Side-chain substitutions in a minibinder against Bradyrhizobium Bll8255

The target was the Bll8255 protein from Bradyrhizobium, or possibly a single domain of it. The modelled site consisted mainly of a long loop rich in proline and glycine, a neighbouring strand, and another loop carrying histidine and tryptophan.

Target sequence: MATWNHVLDAIERHLDFPRSRSTGIARRLQEAGILPSGAPGVAPELDEDNVLDLVVALASDTELHTAVDAVRAYHAMTPGSVNLDGAPQSIPNAPIAVAILVEDARTGVAEARKSQVAVSCNCRAVAIHKPDGSVSRFSQPGAHCAHWQSNGHHKSVTINVAAVAGIIDALFGKVVA

Starting binder, 76 residues: SLPLMEEFEDFGERLREVLNVFRDNGSKDYAALRAWMRKLAAEEIVELRKKFPNDPLLKDGAAKEIAEKIIDEAYQ

Computed backbone of the complex, before any changes:
Amino acid sequence: MATWNHVLDAIERHLDFPRSRSTGIARRLQEAGILPSGAPGVAPELDEDNVLDLVVALASDTELHTAVDAVRAYHAMTPGSVNLDGAPQSIPNAPIAVAILVEDARTGVAEARKSQVAVSCNCRAVAIHKPDGSVSRFSQPGAHCAHWQSNGHHKSVTINVAAVAGIIDALFGKVVA
Amino acid sequence: SLPLMEEFEDFGERLREVLNVFRDNGSKDYAALRAWMRKLAAEEIVELRKKFPNDPLLKDGAAKEIAEKIIDEAYQ
């Protein structure tokens, strides 16, 4: 568990999201029950999943009133927007894939450390860019903003997985090799 | 039609995204995965018939043949 203030400071230090912006987004997620409320006189404490949700919300570049929707959409994103019901085995959705990637980066896996996560701002999609040039794409149905067939433009924020791993290490301690 | 062929191409790309994640997890039951992908293709064809109600490529035999080709290409 990590304290509220330490989380916001670590995010600013490693990803350059301003503390004032991060505070506003985090409060909206707290009000929706995505982040914990704490107790009277006790600051809220966040786990790793809470920190990753906050990071993704910031990277989505949402307005304050749509931050909750952005995080909930992230939790519903699947590979190729495919409905995973009835799949013969567990297939990671976006938050599971990102959590695995960050954990691999924390343990020193070079491919994970050199990866990037691109969070789409004007549609509901996330892409993992690996150093070998491969891309894993997660989305909700109809989210084609980064696809060659789509009209319009695509806006995204790209964050480095090594920087996210650095946030988690700073807050929860480094993993044993 | 060109718009329908683009929808088939998009569907194939979406199946490939699933296969990429499946391969990363080291699964060995490709026959079960293929059966599930046939189910996904059947659902896609139902939706495409709503968009292209008179296209002969979406008639039963033609649609099934195209679906198998898309699945085969995604497995390559």
């Amino acid at each position: 568990m990590a304290t509220w203030n330490h989380v916001l400071d670590a995010i600013e230090r490693h990803l350059d999201f301003p503390r004032s912006r991060s505070t506003g987004i985090a409060r909206r997620l707290q009000e929706a029950g995505i982040l914990p409320s704490g107790a009277p006189g006790v600051a809220p404490e966040l786990d790793e999943d809470n920190v990753l949700d906050l990071v993704v919300a910031l990277a989505s570049d949402t307005e304050l009133h749509t931050a909750v929707d952005a995080v909930r959409a992230y939790h519903a994103m699947t590979p190729g927007s495919v409905n995973l019901d009835g799949a013969p085995q567990s297939i990671p959705n976006a938050p599971i894939a990102v959590a695995i990637l960050v954990e691999d980066a924390r343990t020193g896996v070079a491919e994970a450390r050199k990866s990037q996560v691109a969070v789409s701002c004007n549609c509901r999609a996330v892409a993992i860019h690996k150093p070998d040039g491969s891309v894993s794409r997660f989305s909700q149905p109809g989210a084609h903003c980064a696809h060659w067939q789509s009209n319009g433009h695509h806006k995204s924020v790209t964050i480095n997985v090594a920087a996210v791993a650095g946030i988690i290490d700073a807050l929860f301690g480094k993993v044993v090799a | 039609s060109l718009p329908l062929m683009e929808e088939f191409e998009d569907f194939g790309e979406r199946l490939r995204e699933v296969l990429n994640v499946f391969r990363d997890n080291g699964s060995k039951d490709y026959a079960a995965l293929r059966a599930w992908m046939r189910k996904l293709a059947a659902e896609e064809i139902v939706e495409l018939r709503k968009k292209f109600p008179n296209d002969p490529l979406l008639k039963d035999g033609a649609a099934k043949e195209i679906a198998e080709k898309i699945i085969d290409e995604a497995y390559q």

The binder's first helix ran from target Trp148 past Arg137 to Pro92, while its second helix lay against the target loop from Val82 to Ile91. Every structure and effect below came from a model's prediction of the interface, not from measurement. Each variant was built on and compared with the current lead, initially the starting binder.

The first variant combined E6T and V21L in helix 1. Binder Glu6 had rested against target Trp148 and made a backbone hydrogen bond to Gln149, while Val21 sat among target Pro79, Ile91, Pro92 and Phe138. Predicted affinity stayed about the same, and the pair was not kept. Thr6 only grazed Gln149, Leu21 retained Pro79 and Phe138, and binder Asn25 lost target Pro92. Both positions seemed tolerant, although opposing effects could have cancelled.

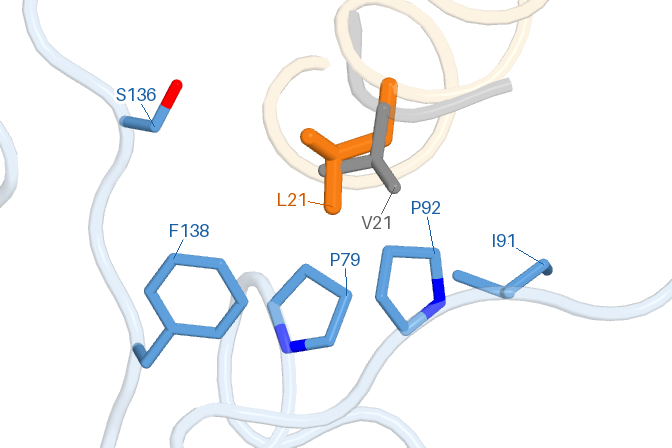
V21L is shown near target Pro79, Ile91, Pro92 and Phe138, with the old side chain gray, the new one orange and target residues blue. Here and below, any dashes link polar atoms that lie close in one sampled model; the text goes by what most predictions agree on, which may be fewer bonds.

E9L replaced a helix 1 glutamate that also leaned on target Trp148. The substitution was computed to be neutral, leaving the lead unchanged. Leu9 made no lasting contact with the target, which suggested that the original contact contributed little.

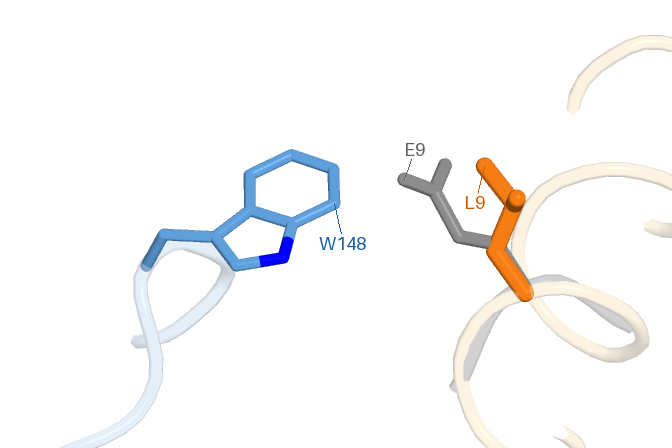
E9L is shown beside target Trp148.

In helix 2, A32Y put a large aromatic residue where alanine had touched target Pro88. By the model, this variant was about as likely to bind as the lead, and it was set aside. Tyr32 kept Pro88 and hydrogen bonded to the backbone of target Gly86, while binder Asn25 gained a bond to the backbone of target Ser90. Binder Glu17, however, lost target Pro79 and its salt bridge to Arg137, so the changes may have balanced.

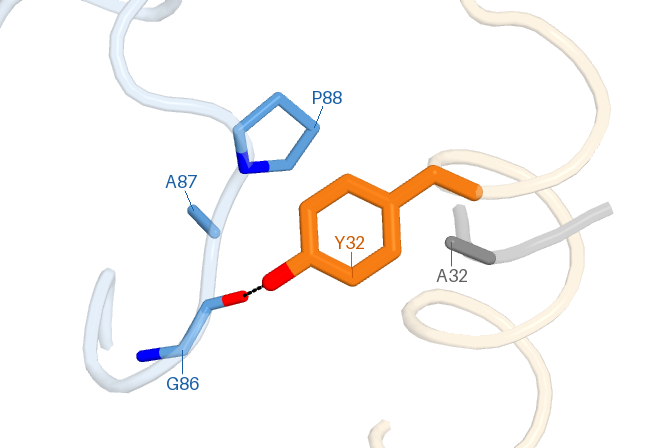
A32Y is shown with target Gly86, Ala87 and Pro88.

E13T and R14S were made together in helix 1, where Glu13 had hydrogen bonded to target His147 and Trp148 and Arg14 had lain against Gly80. There was no clear predicted gain or loss, and neither was retained. Thr13 fell out of contact, whereas Ser14 stayed on Gly80 and bonded to its backbone. Binder Asp10 picked up a hydrogen bond to His147, perhaps covering for the missing glutamate.

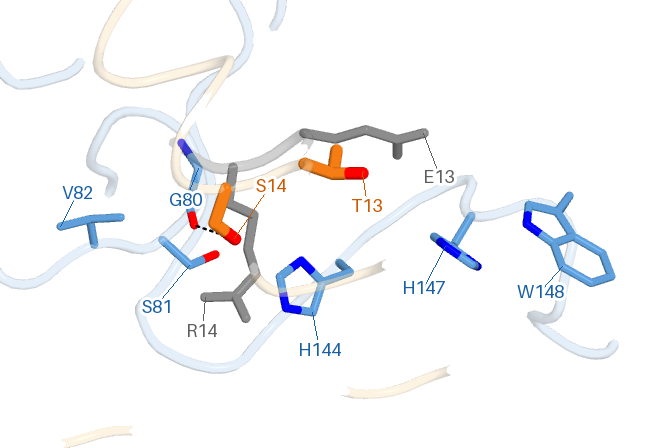
E13T and R14S are shown with target Gly80, His147 and Trp148 among the surrounding residues.

E6N exchanged the glutamate next to target Trp148 and Gln149 for a shorter, uncharged amide. Modelled affinity hardly moved, so the starting binder remained the lead. Asn6 touched only Gln149, without the backbone hydrogen bond, implying that this end of the helix did not depend on the glutamate's charge or reach.

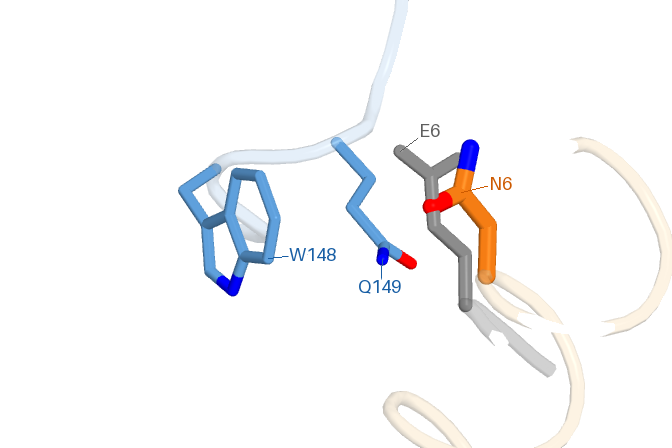
E6N is shown next to target Trp148 and Gln149.

W36F changed the helix 2 tryptophan that lay against target Val82, Leu84, Gly86, Ala87, Pro88 and Ile91 and hydrogen bonded to the Asp85 backbone. The result was a large predicted gain, and this variant became the current lead. Phe36 touched the same loop residues apart from Asp85, whose backbone now bonded to binder Lys39. In helix 1, Val21 gained target Ser136, while Glu6, Glu13 and Glu17 gave up some interactions. The smaller, wholly nonpolar ring probably fitted this mostly hydrophobic loop better, with the flexible lysine supplying the hydrogen bond that phenylalanine could not.

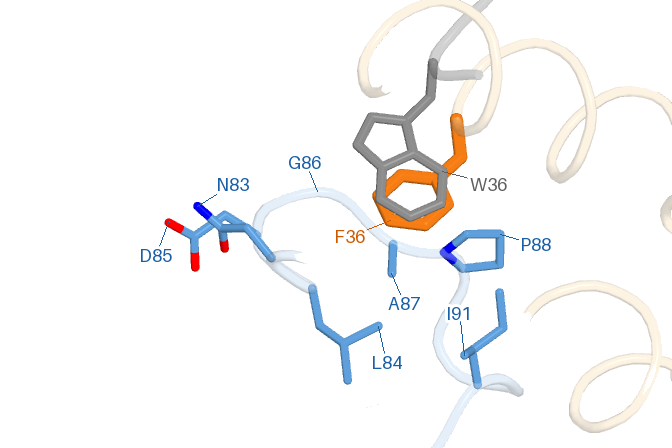
W36F is shown against the target loop, including Leu84, Asp85, Gly86, Ala87, Pro88 and Ile91.

S27G, in the binder loop between the first two helices, removed a serine that hydrogen bonded to target Ser90. Predicted affinity increased, and the substitution joined W36F in the lead. Gly27 merely brushed Ser90, but binder Val21 regained contact with target Ile91. Glycine can adopt backbone angles that are costly for other residues, so an easier turn may have helped seat the helices and outweighed the lost bond.

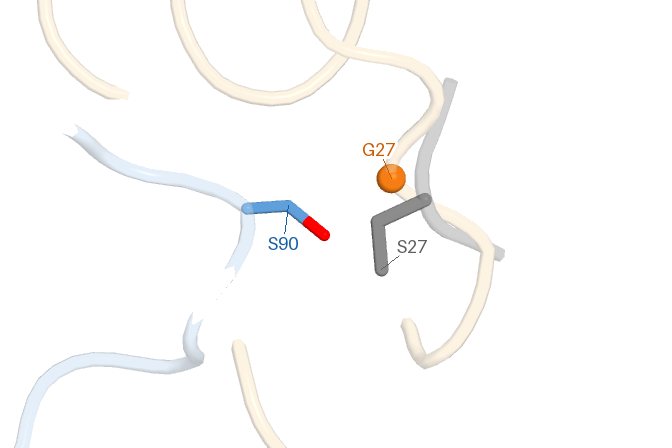
S27G is shown near target Ser90.

The next variant paired E17D with L19Y in helix 1. In the current lead, Glu17 touched target Gly80 and Arg137 and bonded to the Gly80 backbone, while Leu19 had no persistent target partner. The pair was computed to be favorable, and both were carried forward. Asp17 kept the same neighbours but formed a salt bridge with Arg137 and moved its hydrogen bond to that residue's backbone. Tyr19 stayed off the interface. Elsewhere, binder Glu6 and Asp10 engaged target Trp148 and His147, respectively, and contacts with target Ser136 were lost. The shorter acid may have met the arginine with better geometry, but neither substitution was tested alone, so the credit could not be assigned.

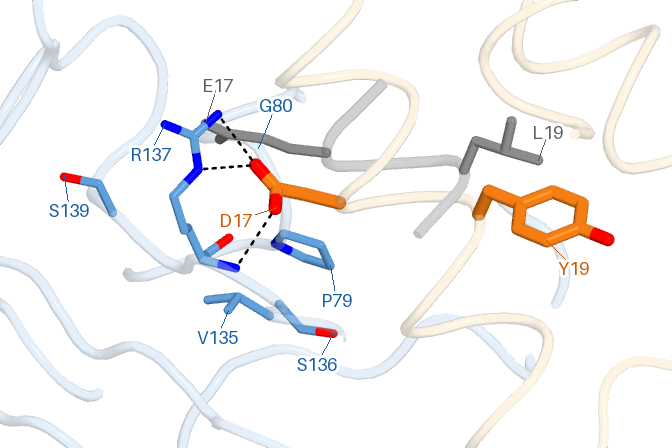
E17D and L19Y are shown with target Pro79, Gly80, Val135, Ser136 and Arg137.

R14S was then made by itself, shortening the arginine that lay against target Gly80. Predicted affinity decreased, and the lead kept Arg14. Ser14 again bonded to the Gly80 backbone, but binder Asp17 lost both its salt bridge and its hydrogen bond to target Arg137, and Glu6 left target Trp148. Arg14 may have helped hold Asp17 in position. That would fit the neutral result of R14S earlier, when position 17 was still glutamate, though that variant also carried E13T.

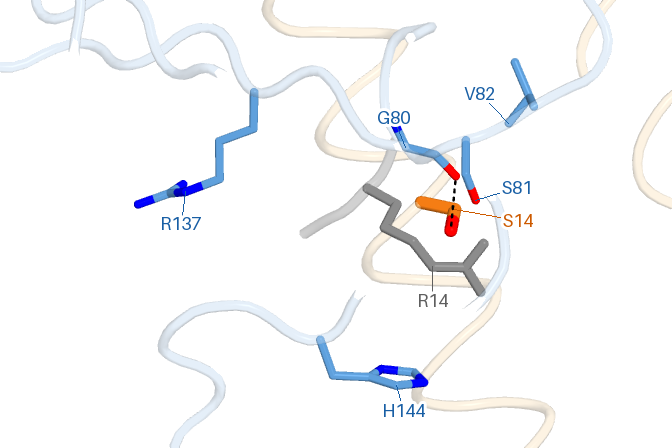
R14S is shown with target Gly80, Ser81, Val82, Arg137 and His144.

N25E placed an acid at the end of helix 1, where asparagine had touched target Pro92. This substitution was expected to reduce affinity and was dropped. Glu25 kept Pro92 and reached target Ile100, while binder Val21 lost target Ile91. A carboxylate is costly to strip of water beside nonpolar side chains, which plausibly explained the result, even though binder Asp24 no longer sat close to the similarly charged target Glu111.

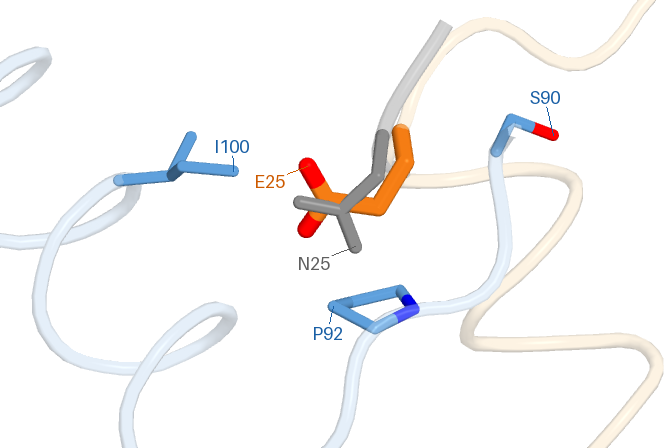
N25E is shown beside target Ser90, Pro92 and Ile100.

D17N removed the charge from the aspartate that touched target Gly80 and paired with Arg137, while keeping nearly the same shape. The variant was less likely to bind, by the model, so Asp17 stayed. Asn17 still bonded to the Arg137 backbone and now touched Pro79 in place of Gly80, but the salt bridge was gone, as was the bond from binder Glu13 to target Trp148. This pointed to a useful charge pair when aspartate presented it, although the longer glutamate had lost its bridge in the A32Y variant at no net cost.

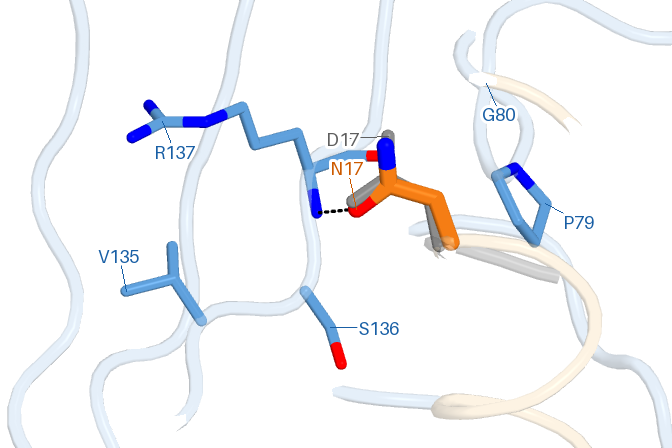
D17N is shown with target Pro79, Gly80 and the strand from Val135 to Arg137.

E6L offered target Trp148 a hydrophobic neighbour in place of the glutamate resting on it. Computed affinity was essentially level, and the lead stood. Leu6 kept the contact, and binder Pro3 and Glu7 reached target Trp148 and His147, respectively, as binder Asp10 and Glu13 lost their hydrogen bonds to that loop. This part of the target appeared to accept several roughly equivalent arrangements.

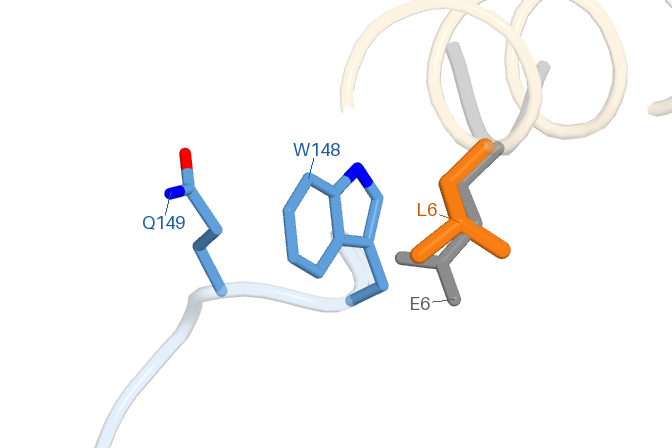
E6L is shown alongside target Trp148 and Gln149.

V21Y enlarged the helix 1 valine nestled among target Pro79, Ile91, Pro92 and Phe138. It brought a predicted loss and was not adopted. Tyr21 kept all those neighbours and added target Ala97 and Ser136, and binder Asp24 and Asn25 gained hydrogen bonds to target Lys130. Farther back along the helix, Asp10 and Glu13 lost their bonds to target His147 and Trp148. The bulky ring may have shifted the whole helix, adding local contacts at the expense of the overall fit.

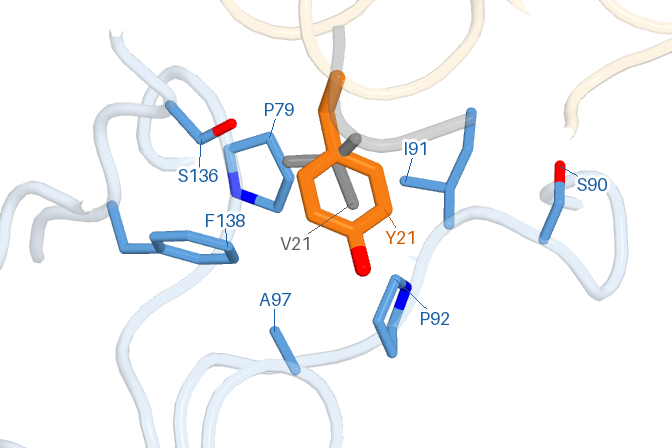
V21Y is shown among target Pro79, Ile91, Pro92, Ala97, Ser136 and Phe138.

V46A trimmed a helix 2 valine that lay away from the target. No appreciable change in affinity was predicted, and the lead retained valine. Ala46 was likewise out of reach, the simplest explanation for the lack of effect.

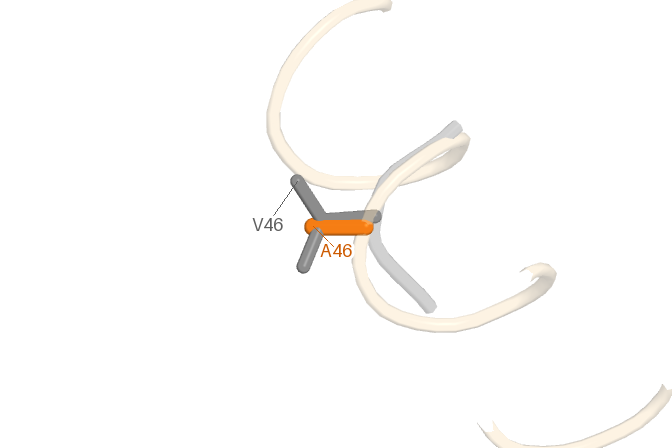
V46A is shown with no target residue near enough to be drawn.

L40I swapped the helix 2 leucine touching target Val82 for its isomer. The substitution was computed to be unfavorable, and Leu40 remained. Ile40 still touched Val82, and binder Arg14 gained a hydrogen bond to the target Gly80 backbone, so the contacts did not explain the result. Isoleucine branches closer to the backbone and may have suited this helical position less well.

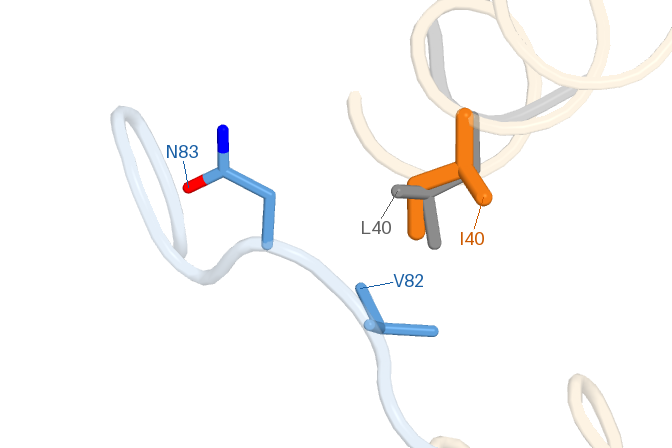
L40I is shown near target Val82 and Asn83.

V21A shrank the valine facing target Pro79, Ile91, Pro92 and Phe138. Expected affinity was little changed, and the lead was kept. Ala21 held all but Ile91, which binder Leu33 now touched, while Asn25 bonded to the target Ser90 backbone and Phe22 lost target Pro88. The surrounding residues seemed to adjust to a smaller side chain more readily than to tyrosine.

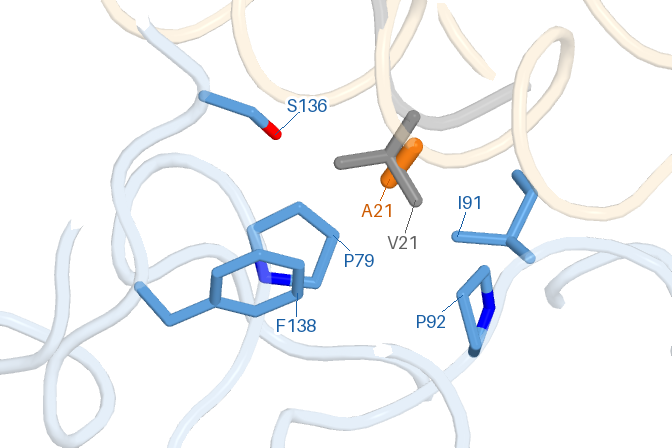
V21A is shown with target Pro79, Ile91, Pro92, Ser136 and Phe138.

The best design overall carried W36F, S27G, E17D and L19Y. Its predicted affinity was far above that of the starting binder, and its interface was modelled with confidence.

Final sequence: SLPLMEEFEDFGERLRDVYNVFRDNGGKDYAALRAFMRKLAAEEIVELRKKFPNDPLLKDGAAKEIAEKIIDEAYQ

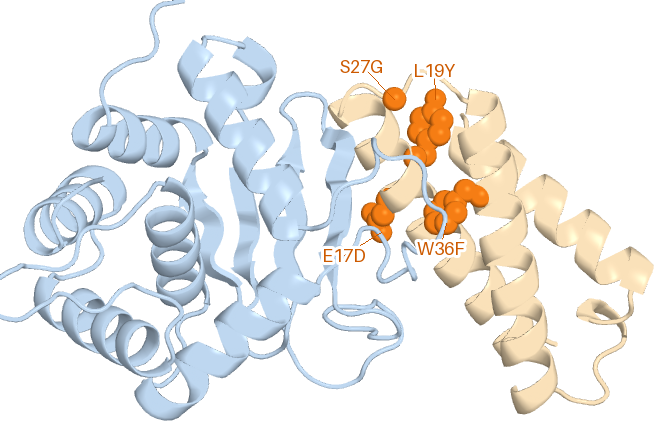
The whole final complex is shown with the target pale blue, the binder pale orange and the side chains that differ from the start as orange spheres.

Against this target, the predictions favored well-fitted nonpolar side chains along the loop from Pro79 to Pro92. On the binder, that meant phenylalanine over tryptophan at 36, the clearest preference, with Lys39 nearby to bond to the target backbone. It also meant leucine over isoleucine at 40 and a modest aliphatic residue such as valine or alanine at 21. Binder Val18 and Phe22 completed this surface but were never varied. The preferred polar arrangement was aspartate at 17 facing target Arg137, with arginine retained at 14, and glycine was favored in the turn at 27. Tyr19 accompanied Asp17, and its own contribution remained unknown.

The substitutions tried at binder positions 6, 9, 13, 32 and 46 made little predicted difference. Those to avoid, by the model, were a neutral amide at 17, serine at 14 alongside Asp17, a bulky tyrosine at 21, glutamate at 25 beside target Pro92 and Ile100, and isoleucine at 40.